Designing a minibinder against a RelE/ParE family toxin

The site on this bacterial type II toxin-antitoxin system RelE/ParE family toxin poses a mixed chemical problem. Aromatic and aliphatic side chains lie among glutamines, arginines and histidines, many of them on loops with exposed backbone. A binder has to cover the greasy parts while leaving the polar groups a partner or access to water.

The target sequence is: MHVEFSLEAKAEFEDGERYYECQVQGLGAQFRTDVRNALIRIRNWPLAAQVEQGDIRRMMLSRFPYKLLYSVETDRIYIIAVAHLHRAPDYWINRSK

The starting design, an 82-residue minibinder, is: MPKNQKNLTKKEAEKIFKEFKKKAKKTKDPIDLFLVFVFTDKVLSKFFSEKEREKMIKDFLKTLDPDLVKEGYKDFLRFKNN

Folding the sequences together gives this model.
């Protein structure tokens, strides 16, 4: 099943990787790996993750305090946000229709 | 943004550490405190003993809301243990 990032989620992923790499050498690469491992879990079991709200599911990263918010659509898995675990849950609500 | 640990001097690392502490105290967000813990563990460890780092972080943590400290440290332990 095809995985696609929203423009906002792609920016959050790229900005997060850059941010952490600027803070500690190699930390951005670790963030990227953590995201990619979460995507593998999503691809393997798209409907197993806990529902965040409506049709939106959440997959927590294993190491970093972030979650991937996504929907399972007919022909794709759509990543709506790469969000801090402690952020308000509805800042992304208008990204998906 | 300050440079990462490659080619950092001790003084530069201390300056960056101060900036991270200041941000965590201002925002009161566990994710900013998470970074303070990660930086202490991965960068300050090159310049300071474990005992020195514990003292440096302990005094700072006393200035923060205990609930903030609990959440940030929990995030750090998850990071370190996985």
């Amino acid at each position: 099943m095809h995985v696609e990032f929203s423009l906002e989620a792609k920016a959050e992923f790229e900005d997060g990787e850059r941010y952490y790499e600027c803070q500690v050498q190699g930390l951005g690469a670790q963030f990227r790996t953590d995201v990619r491992n979460a995507l593998i879990r999503i691809r393997n079991w798209p409907l197993a993750a806990q529902v965040e709200q409506g049709d939106i599911r959440r997959m927590m990263l294993s190491r970093f305090p972030y979650k991937l918010l996504y929907s399972v659509e007919t022909d794709r898995i759509y990543i709506i946000a790469v969000a801090h675990l402690h952020r308000a849950p509805d800042y992304w609500i208008n990204r998906s229709k | 943004m300050p440079k990462n640990q490659k080619n950092l001097t001790k003084k530069e690392a201390e300056k960056i550490f101060k900036e991270f502490k200041k941000k965590a105290k201002k925002t009161k967000d566990p994710i900013d405190l998470f970074l303070v813990f990660v930086f202490t563990d991965k960068v300050l460890s090159k310049f300071f003993s474990e005992k020195e780092r514990e003292k440096m972080i302990k005094d700072f943590l006393k200035t923060l809301d205990p609930d903030l400290v609990k959440e940030g440290y929990k995030d750090f332990l998850r990071f370190k243990n996985n």

All structures and effects on binding described here come from a prediction model, not from laboratory tests.

At the start, the binder's helix 2 lays Ile31, Phe34, Leu35 and Val38 across a target surface that includes Tyr19, Gln23, Leu27, Phe64 and Pro65. The binder's helix 4 brings Asp75, Arg78 and Phe79 to the target loop running from Leu61 to Pro65, and its N-terminal loop rests by target Gln25. Each step makes one or more substitutions in the baseline, the best binder so far, and is judged against it.

Step 1 is L35I, which I read as a gain for predicted binding. In helix 2, binder Leu35 lies against target Tyr19 and Gln23, whereas the isoleucine meets Tyr20 and Gln23. Binder Phe34 also reaches target Tyr20, and hydrogen bonds form from binder Asp32 to target Tyr19 and from the backbone of binder Gln5 to target Gln25. Binder Ile31 and Val43 let go of target Tyr66 and Val24, respectively. Isoleucine is the same size as leucine but branches nearer the backbone, which may seat the helix better against the tyrosines. L35I joins the baseline.

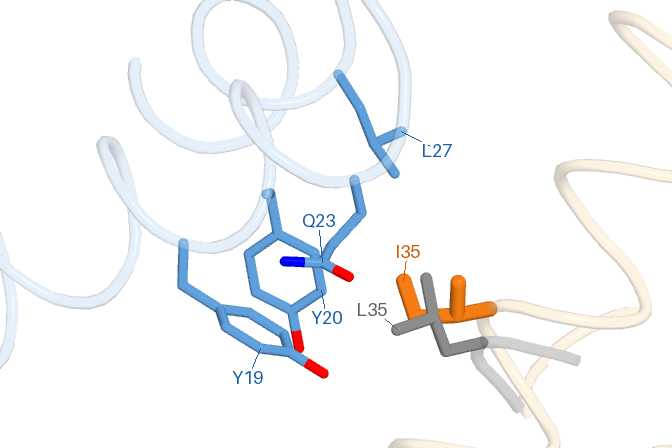
L35I with target Tyr19, Tyr20, Gln23 and Leu27, showing the old side chain in gray, the new one in orange and target residues in blue. Each close-up shows one of several predicted models, with close polar atoms joined by dashes; the text goes by what most predictions agree on, which may be fewer bonds.

Step 2 combines K3H, K23V and N82A, and predicted binding drops sharply. In the baseline, binder Lys3 only grazes target Gln25, as binder Lys23 does target Tyr19 and binder Asn82 does target Ser62 and Arg63. The variant cannot be placed reliably on the target. Such faint contacts do not explain so large a loss, and the substitutions are discarded.

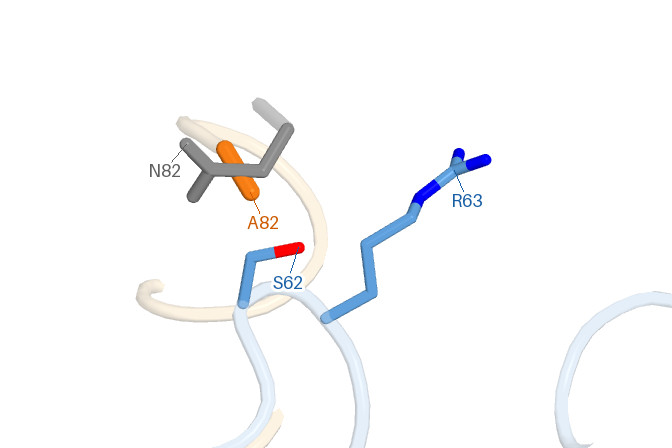
N82A beside target Ser62 and Arg63.

With K23L alone, step 3, modelled binding comes out far weaker than for the baseline. Binder Lys23, in helix 1, brushes target Tyr19, and the leucine finds no lasting contact. Further off, binder Gln5 and Phe39 both lose target Val24. The effect may be indirect, with a greasy replacement for lysine disturbing how helix 1 sits in the binder. Lys23 stays.

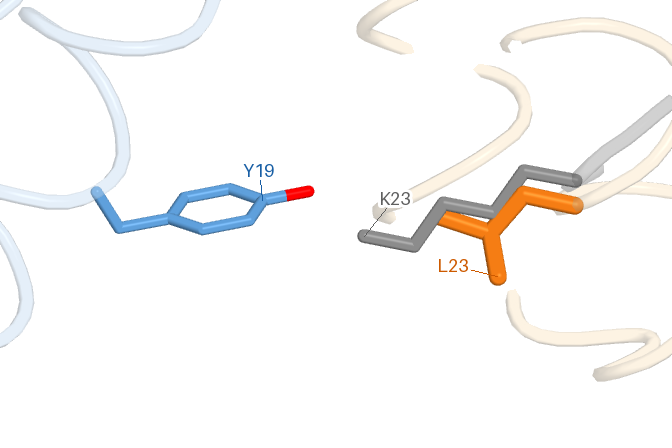
K23L beside target Tyr19.

Step 4 makes K6H, F39I and R78G, which I take to be a large loss for predicted binding. Beforehand, the backbone of binder Lys6 hydrogen-bonds to target Gln25, binder Phe39 covers target Val24, and binder Arg78 lies along target Ser62 and Arg63. Afterwards, no trustworthy complex emerges. Glycine removes a whole side chain and tends to loosen helices, but the lost aromatic ring or the loop change could matter too. None is kept.

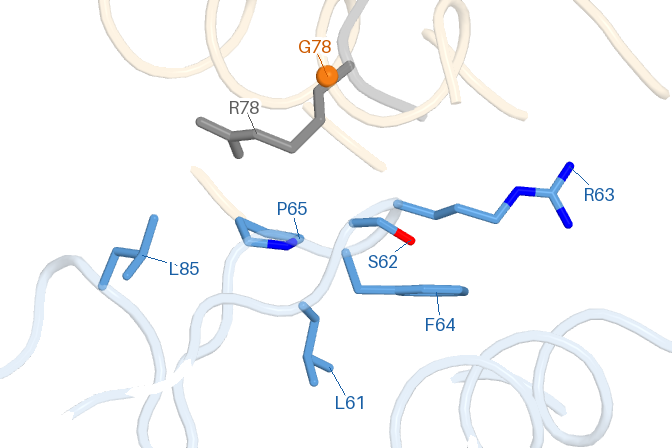
R78G with the target loop from Leu61 to Pro65, and target Leu85.

Given K3R, F34Y and F79Y in step 5, computed binding falls steeply. Binder Phe34 sits among target Tyr20, Phe64 and Pro65, and binder Phe79 among target Leu27, Arg63 and Phe64. Each tyrosine adds a hydroxyl that may be crowded or left without a partner in these largely nonpolar surroundings. This is only an inference, since the variant's placement is uncertain and the N-terminal loop changes as well. The baseline stands.

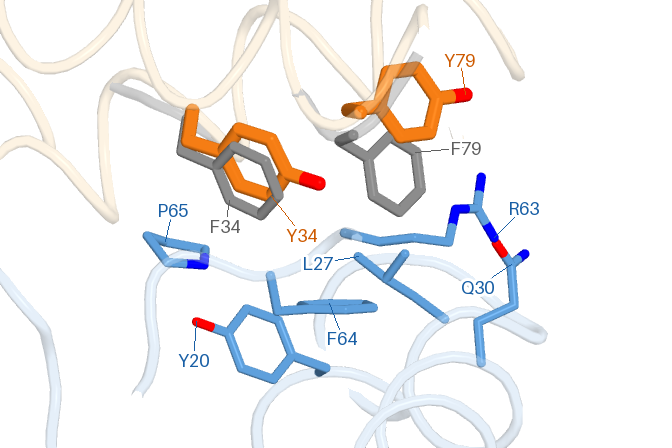
F34Y and F79Y, laid onto the earlier design's pose, with target Tyr20, Leu27, Arg63, Phe64 and Pro65.

With D29E, I35Q and F39Y, step 6, predicted binding is much weaker than the baseline's. Binder Asp29 forms a salt bridge with target Arg87, while the glutamate merely skims target His86. Binder Gln35 trades target Tyr20 for Tyr19, and binder Tyr39 comes off target Val24. Other losses include the hydrogen bond from binder Asp32 to target Tyr19. A more polar face on helix 2 plausibly suits this patch poorly, and the set is dropped.

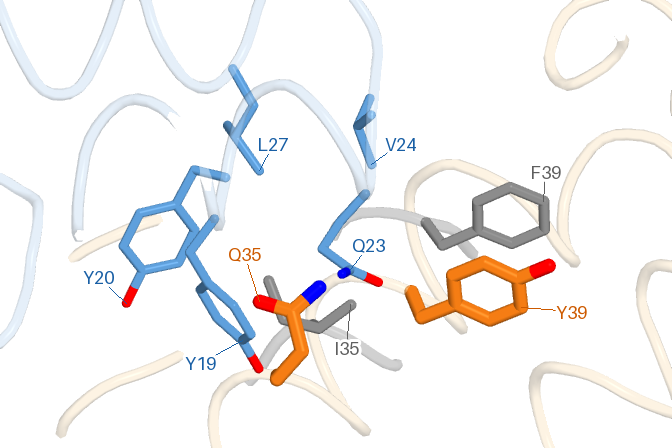
I35Q and F39Y with target Tyr19, Tyr20, Gln23, Val24 and Leu27.

Step 7 brings P2K, F20M and N82Q, to my eye a non-event for predicted binding. Binder Lys2 gives up the proline's contact with target Cys22, binder Met20 takes over from phenylalanine against target Gln23, and binder Gln82 settles on target Arg63. Binder Gln5 loses its hold on target Gln23 through Gln25, while binder Ile31 and Val43 regain target Tyr66 and Val24. These shifts may cancel, and the baseline is unchanged.

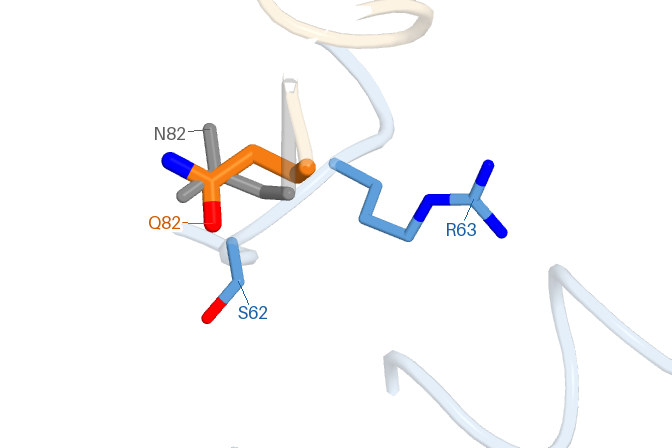
N82Q beside target Ser62 and Arg63.

Step 8 tries K6Q, I35W and D75L, and expected binding plunges. No dependable arrangement is found for the variant. Tryptophan may be too bulky for the place binder Ile35 fills against target Tyr20 and Gln23, and leucine cannot reproduce the hydrogen bond from binder Asp75 to target His86. The blame cannot be divided among the three here, and all are left behind.

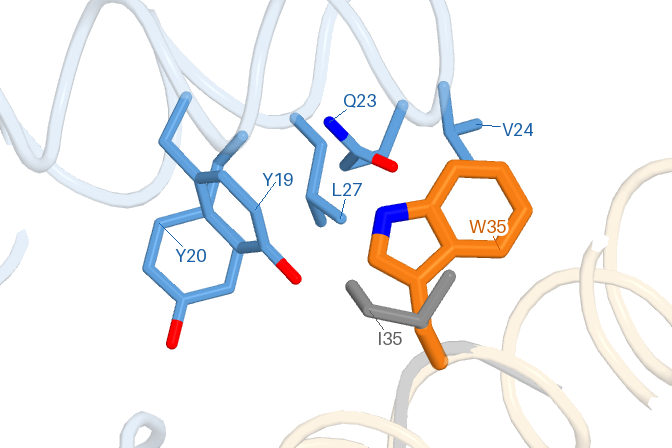
I35W, laid onto the earlier design's pose, with target Tyr19, Tyr20, Gln23, Val24 and Leu27.

With Q5H, K6L and V38Y in step 9, computed binding ends up far below the baseline. Binder His5 still touches target Val24 but lacks the glutamine's hydrogen bonds to target Gln23 and Gln25, and binder Leu6 loses the backbone bond to Gln25. Binder Tyr38 spans target Val24 and Leu27, where valine meets only Leu27. Its bulk may push helix 2 away, since binder Ile31, Phe34 and Phe39 lose target Pro65, Phe64 and Val24, respectively. The variant is set aside.

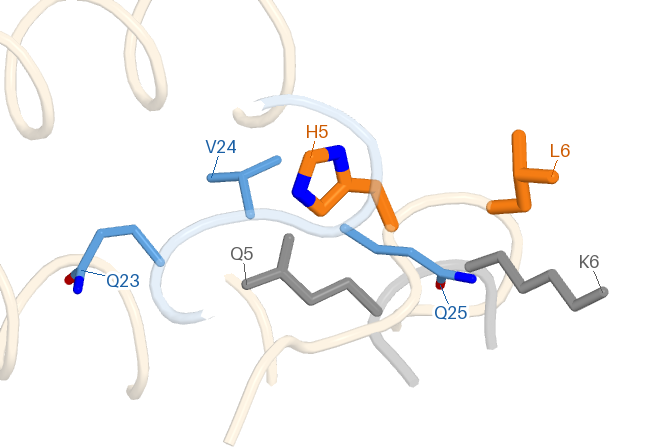
Q5H and K6L with target Gln23, Val24 and Gln25.

Step 10 is D29K, and as I see it the predicted effect on binding is negligible. Reversing the charge at this binder loop position removes the salt bridge to target Arg87, and binder Ile31 shifts from target Pro65 to Tyr19. The bridge therefore seems to be worth little, as is common for ion pairs that water can reach. Asp29 remains.

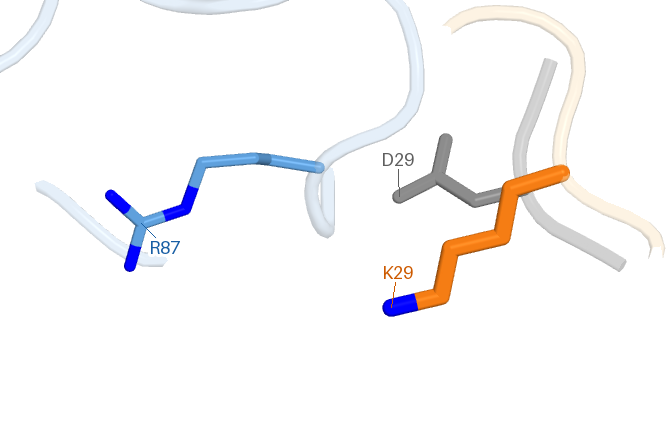
D29K beside target Arg87.

Given P2K, K42I and N82Q in step 11, modelled binding drops a long way. Binder Lys2 leaves target Cys22, and binder Gln82 rests on target Ser62 and Arg63. In helix 2, binder Ile42 just reaches target Val24 and Gln30, where lysine has no stable partner. P2K and N82Q are tolerated alongside F20M in step 7, so suspicion falls on K42I, although it is not isolated and the contacts do not account for the loss. Nothing carries forward.

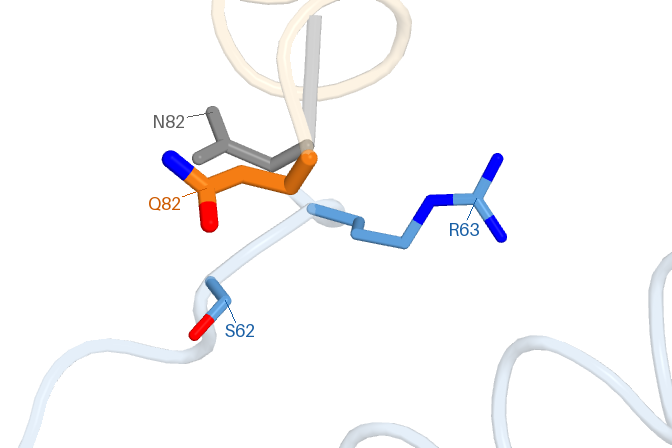
N82Q with target Ser62 and Arg63.

With Q5K, D29A and R78V, step 12, predicted binding comes out weaker than for the baseline. Binder Lys5 loses the glutamine's hydrogen bonds, binder Ala29 cannot pair with target Arg87, and binder Val78 keeps target Arg63 but not Ser62. New contacts from binder Asn4 and Lys6 to target Gln25 apparently do not compensate. Valine is short and a poor helix former, so position 78 is a plausible contributor. The baseline holds.

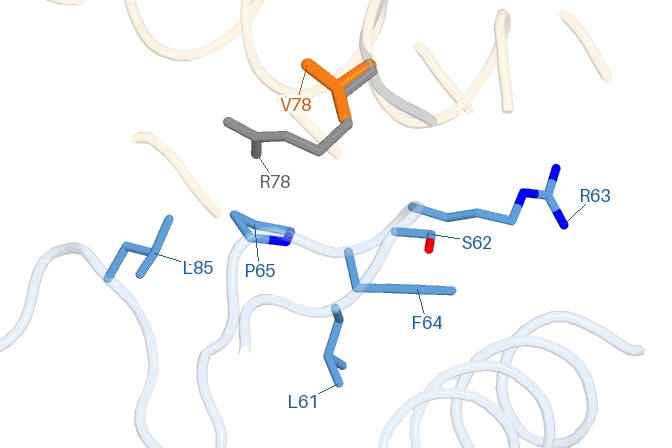
R78V with target Leu61 through Pro65, and target Leu85.

Step 13 combines P2K, K42M and E71L, which I count as a gain for predicted binding. Binder Met42 lies against target Val24, a contact the lysine does not make. Binder Lys2 again leaves target Cys22, and binder Leu71 touches target His86 more lightly than the glutamate does. Flexible, unbranched methionine may reach the valine in a way that isoleucine cannot, though no single substitution can claim the credit. All three join L35I in the baseline.

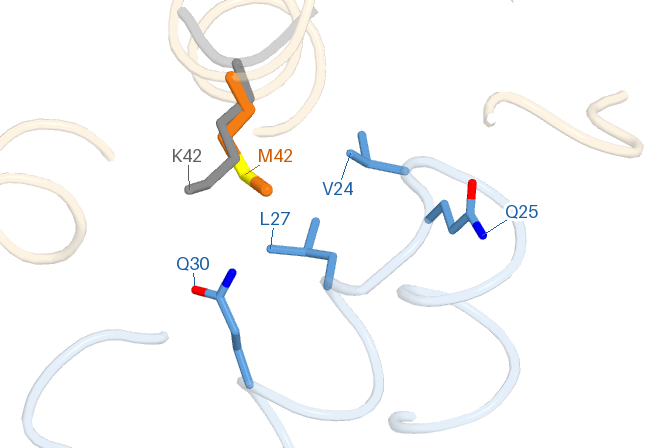
K42M with target Val24, Gln25, Leu27 and Gln30.

Step 14 makes D75L alone, and computed binding drops. In helix 4, binder Asp75 contacts target Pro65 and His86 and hydrogen-bonds to the histidine, whereas leucine keeps only Pro65. Binder Asp29, Asp32 and Phe34 also lose their links to target Arg87, Tyr19 and Pro65, respectively. The aspartate's polar bond appears to help hold the wider interface in register, and Asp75 is retained.

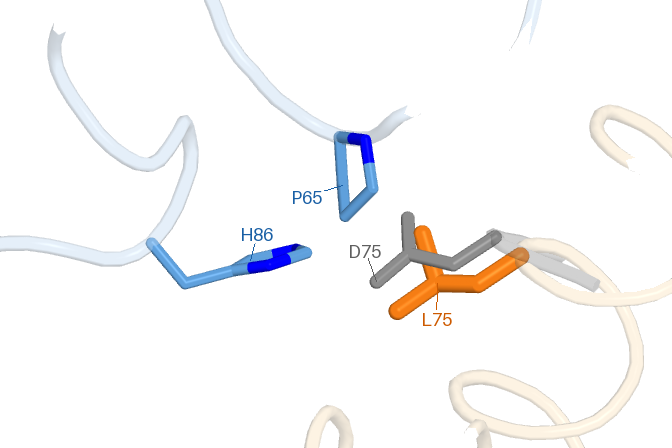
D75L beside target Pro65 and His86.

With Q5D, step 15, expected binding is about equal to the baseline's. Binder Gln5 touches target Val24 and hydrogen-bonds to the backbone of target Gln23 and Gln25, while the shorter aspartate scarcely reaches Gln25. Binder Asn82 also slips off target Ser62. Bonds made by a terminal loop may earn little more than it costs to hold that loop still. The substitution is not adopted.

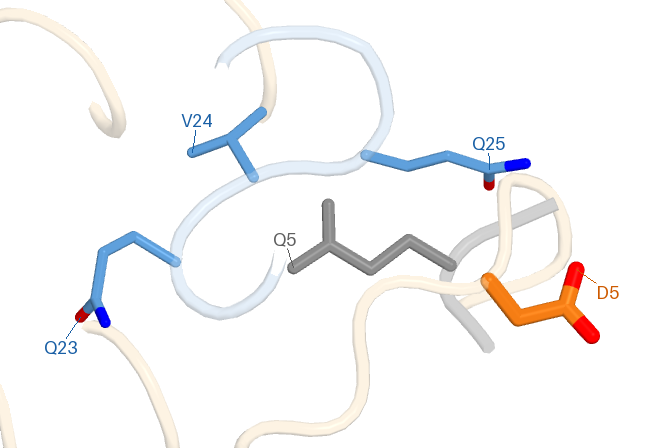
Q5D with target Gln23, Val24 and Gln25.

Step 16 joins Q5D to F20K and K28G, which looks to me neutral for predicted binding. This time binder Asp5 contacts target Val24 and Gln25 and bonds to the latter's backbone. Binder Lys20 replaces ring packing on target Gln23 with a hydrogen bond, and binder position 28 stays clear of the target. A glutamine offers both methylene groups and an amide, which may be why either partner serves. The baseline is kept.

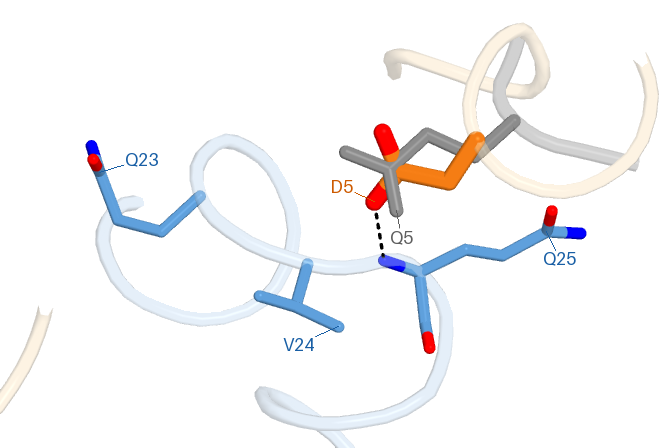
Q5D beside target Gln23, Val24 and Gln25.

Given K2M, I35V and R78M in step 17, modelled binding stays level. Binder Met2 picks up target Glu21 and Cys22, and binder Val35 keeps target Gln23 while exchanging Tyr20 for Tyr19. Binder Met78 lies along target Ser62, Arg63 and Phe64, without the arginine's contact with target Met60 or its bonds to the backbone of Leu61 and Ser62. Considering the glycine and valine variants, length may matter more than charge at position 78, though the other substitutions could mask a cost. None is taken up.

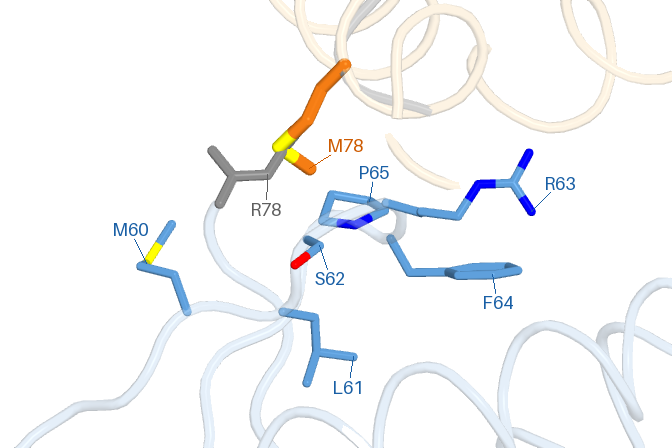
R78M with target Met60 through Pro65.

With T27S, step 18, predicted binding comes out about the same as for the baseline. Neither threonine nor serine at this position in the binder's helix 1 holds a target contact, so the lost methyl group presumably matters little. Thr27 stays.

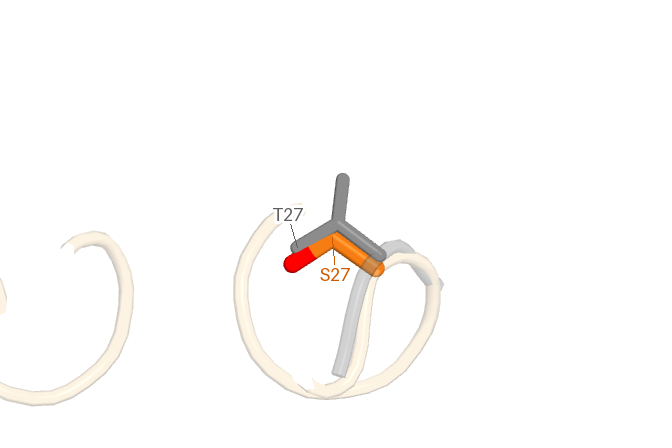
T27S, with no target residue close enough to be drawn.

The best design overall is that of step 13, which carries P2K, L35I, K42M and E71L and is predicted to bind far better than the start, with a confidently modelled interface. Its sequence is: MKKNQKNLTKKEAEKIFKEFKKKAKKTKDPIDLFIVFVFTDMVLSKFFSEKEREKMIKDFLKTLDPDLVKLGYKDFLRFKNN

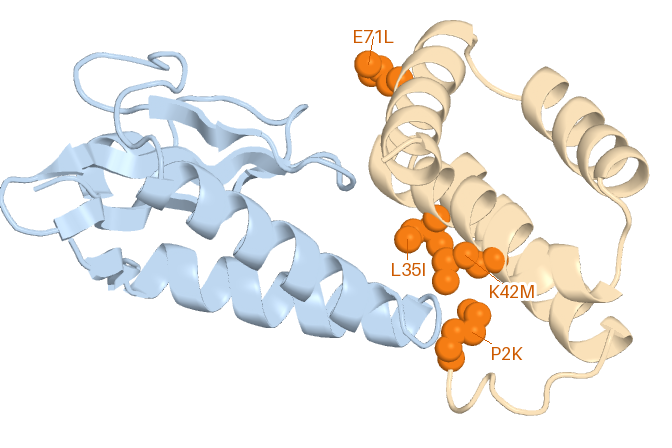
The whole final complex, with the target in pale blue, the binder in pale orange and the side chains that differ from the start as orange spheres.

For this target, the predictions favor a closely fitted nonpolar face on the binder's helix 2. That means phenylalanine at 34 against target Tyr20, Phe64 and Pro65, a compact branched residue at 35, with isoleucine preferred to leucine, valine at 38 on target Leu27, and phenylalanine at 39 and methionine at 42 over target Val24. On helix 4, they favor aspartate at 75 to hydrogen-bond with target His86, a long side chain at 78 along target Ser62 and Arg63, and phenylalanine at 79 against target Leu27, Arg63 and Phe64. Binder positions 5, 20, 27 and 29 accept at least some changes, even where a hydrogen bond or salt bridge is lost.

The predictions argue most directly against leucine at binder position 23 or 75. On the weaker evidence of combined substitutions, they also disfavor adding hydroxyls to binder Phe34, Phe39 or Phe79, a polar or bulky residue at 35, a large ring at 38, isoleucine at 42 and a short residue at 78.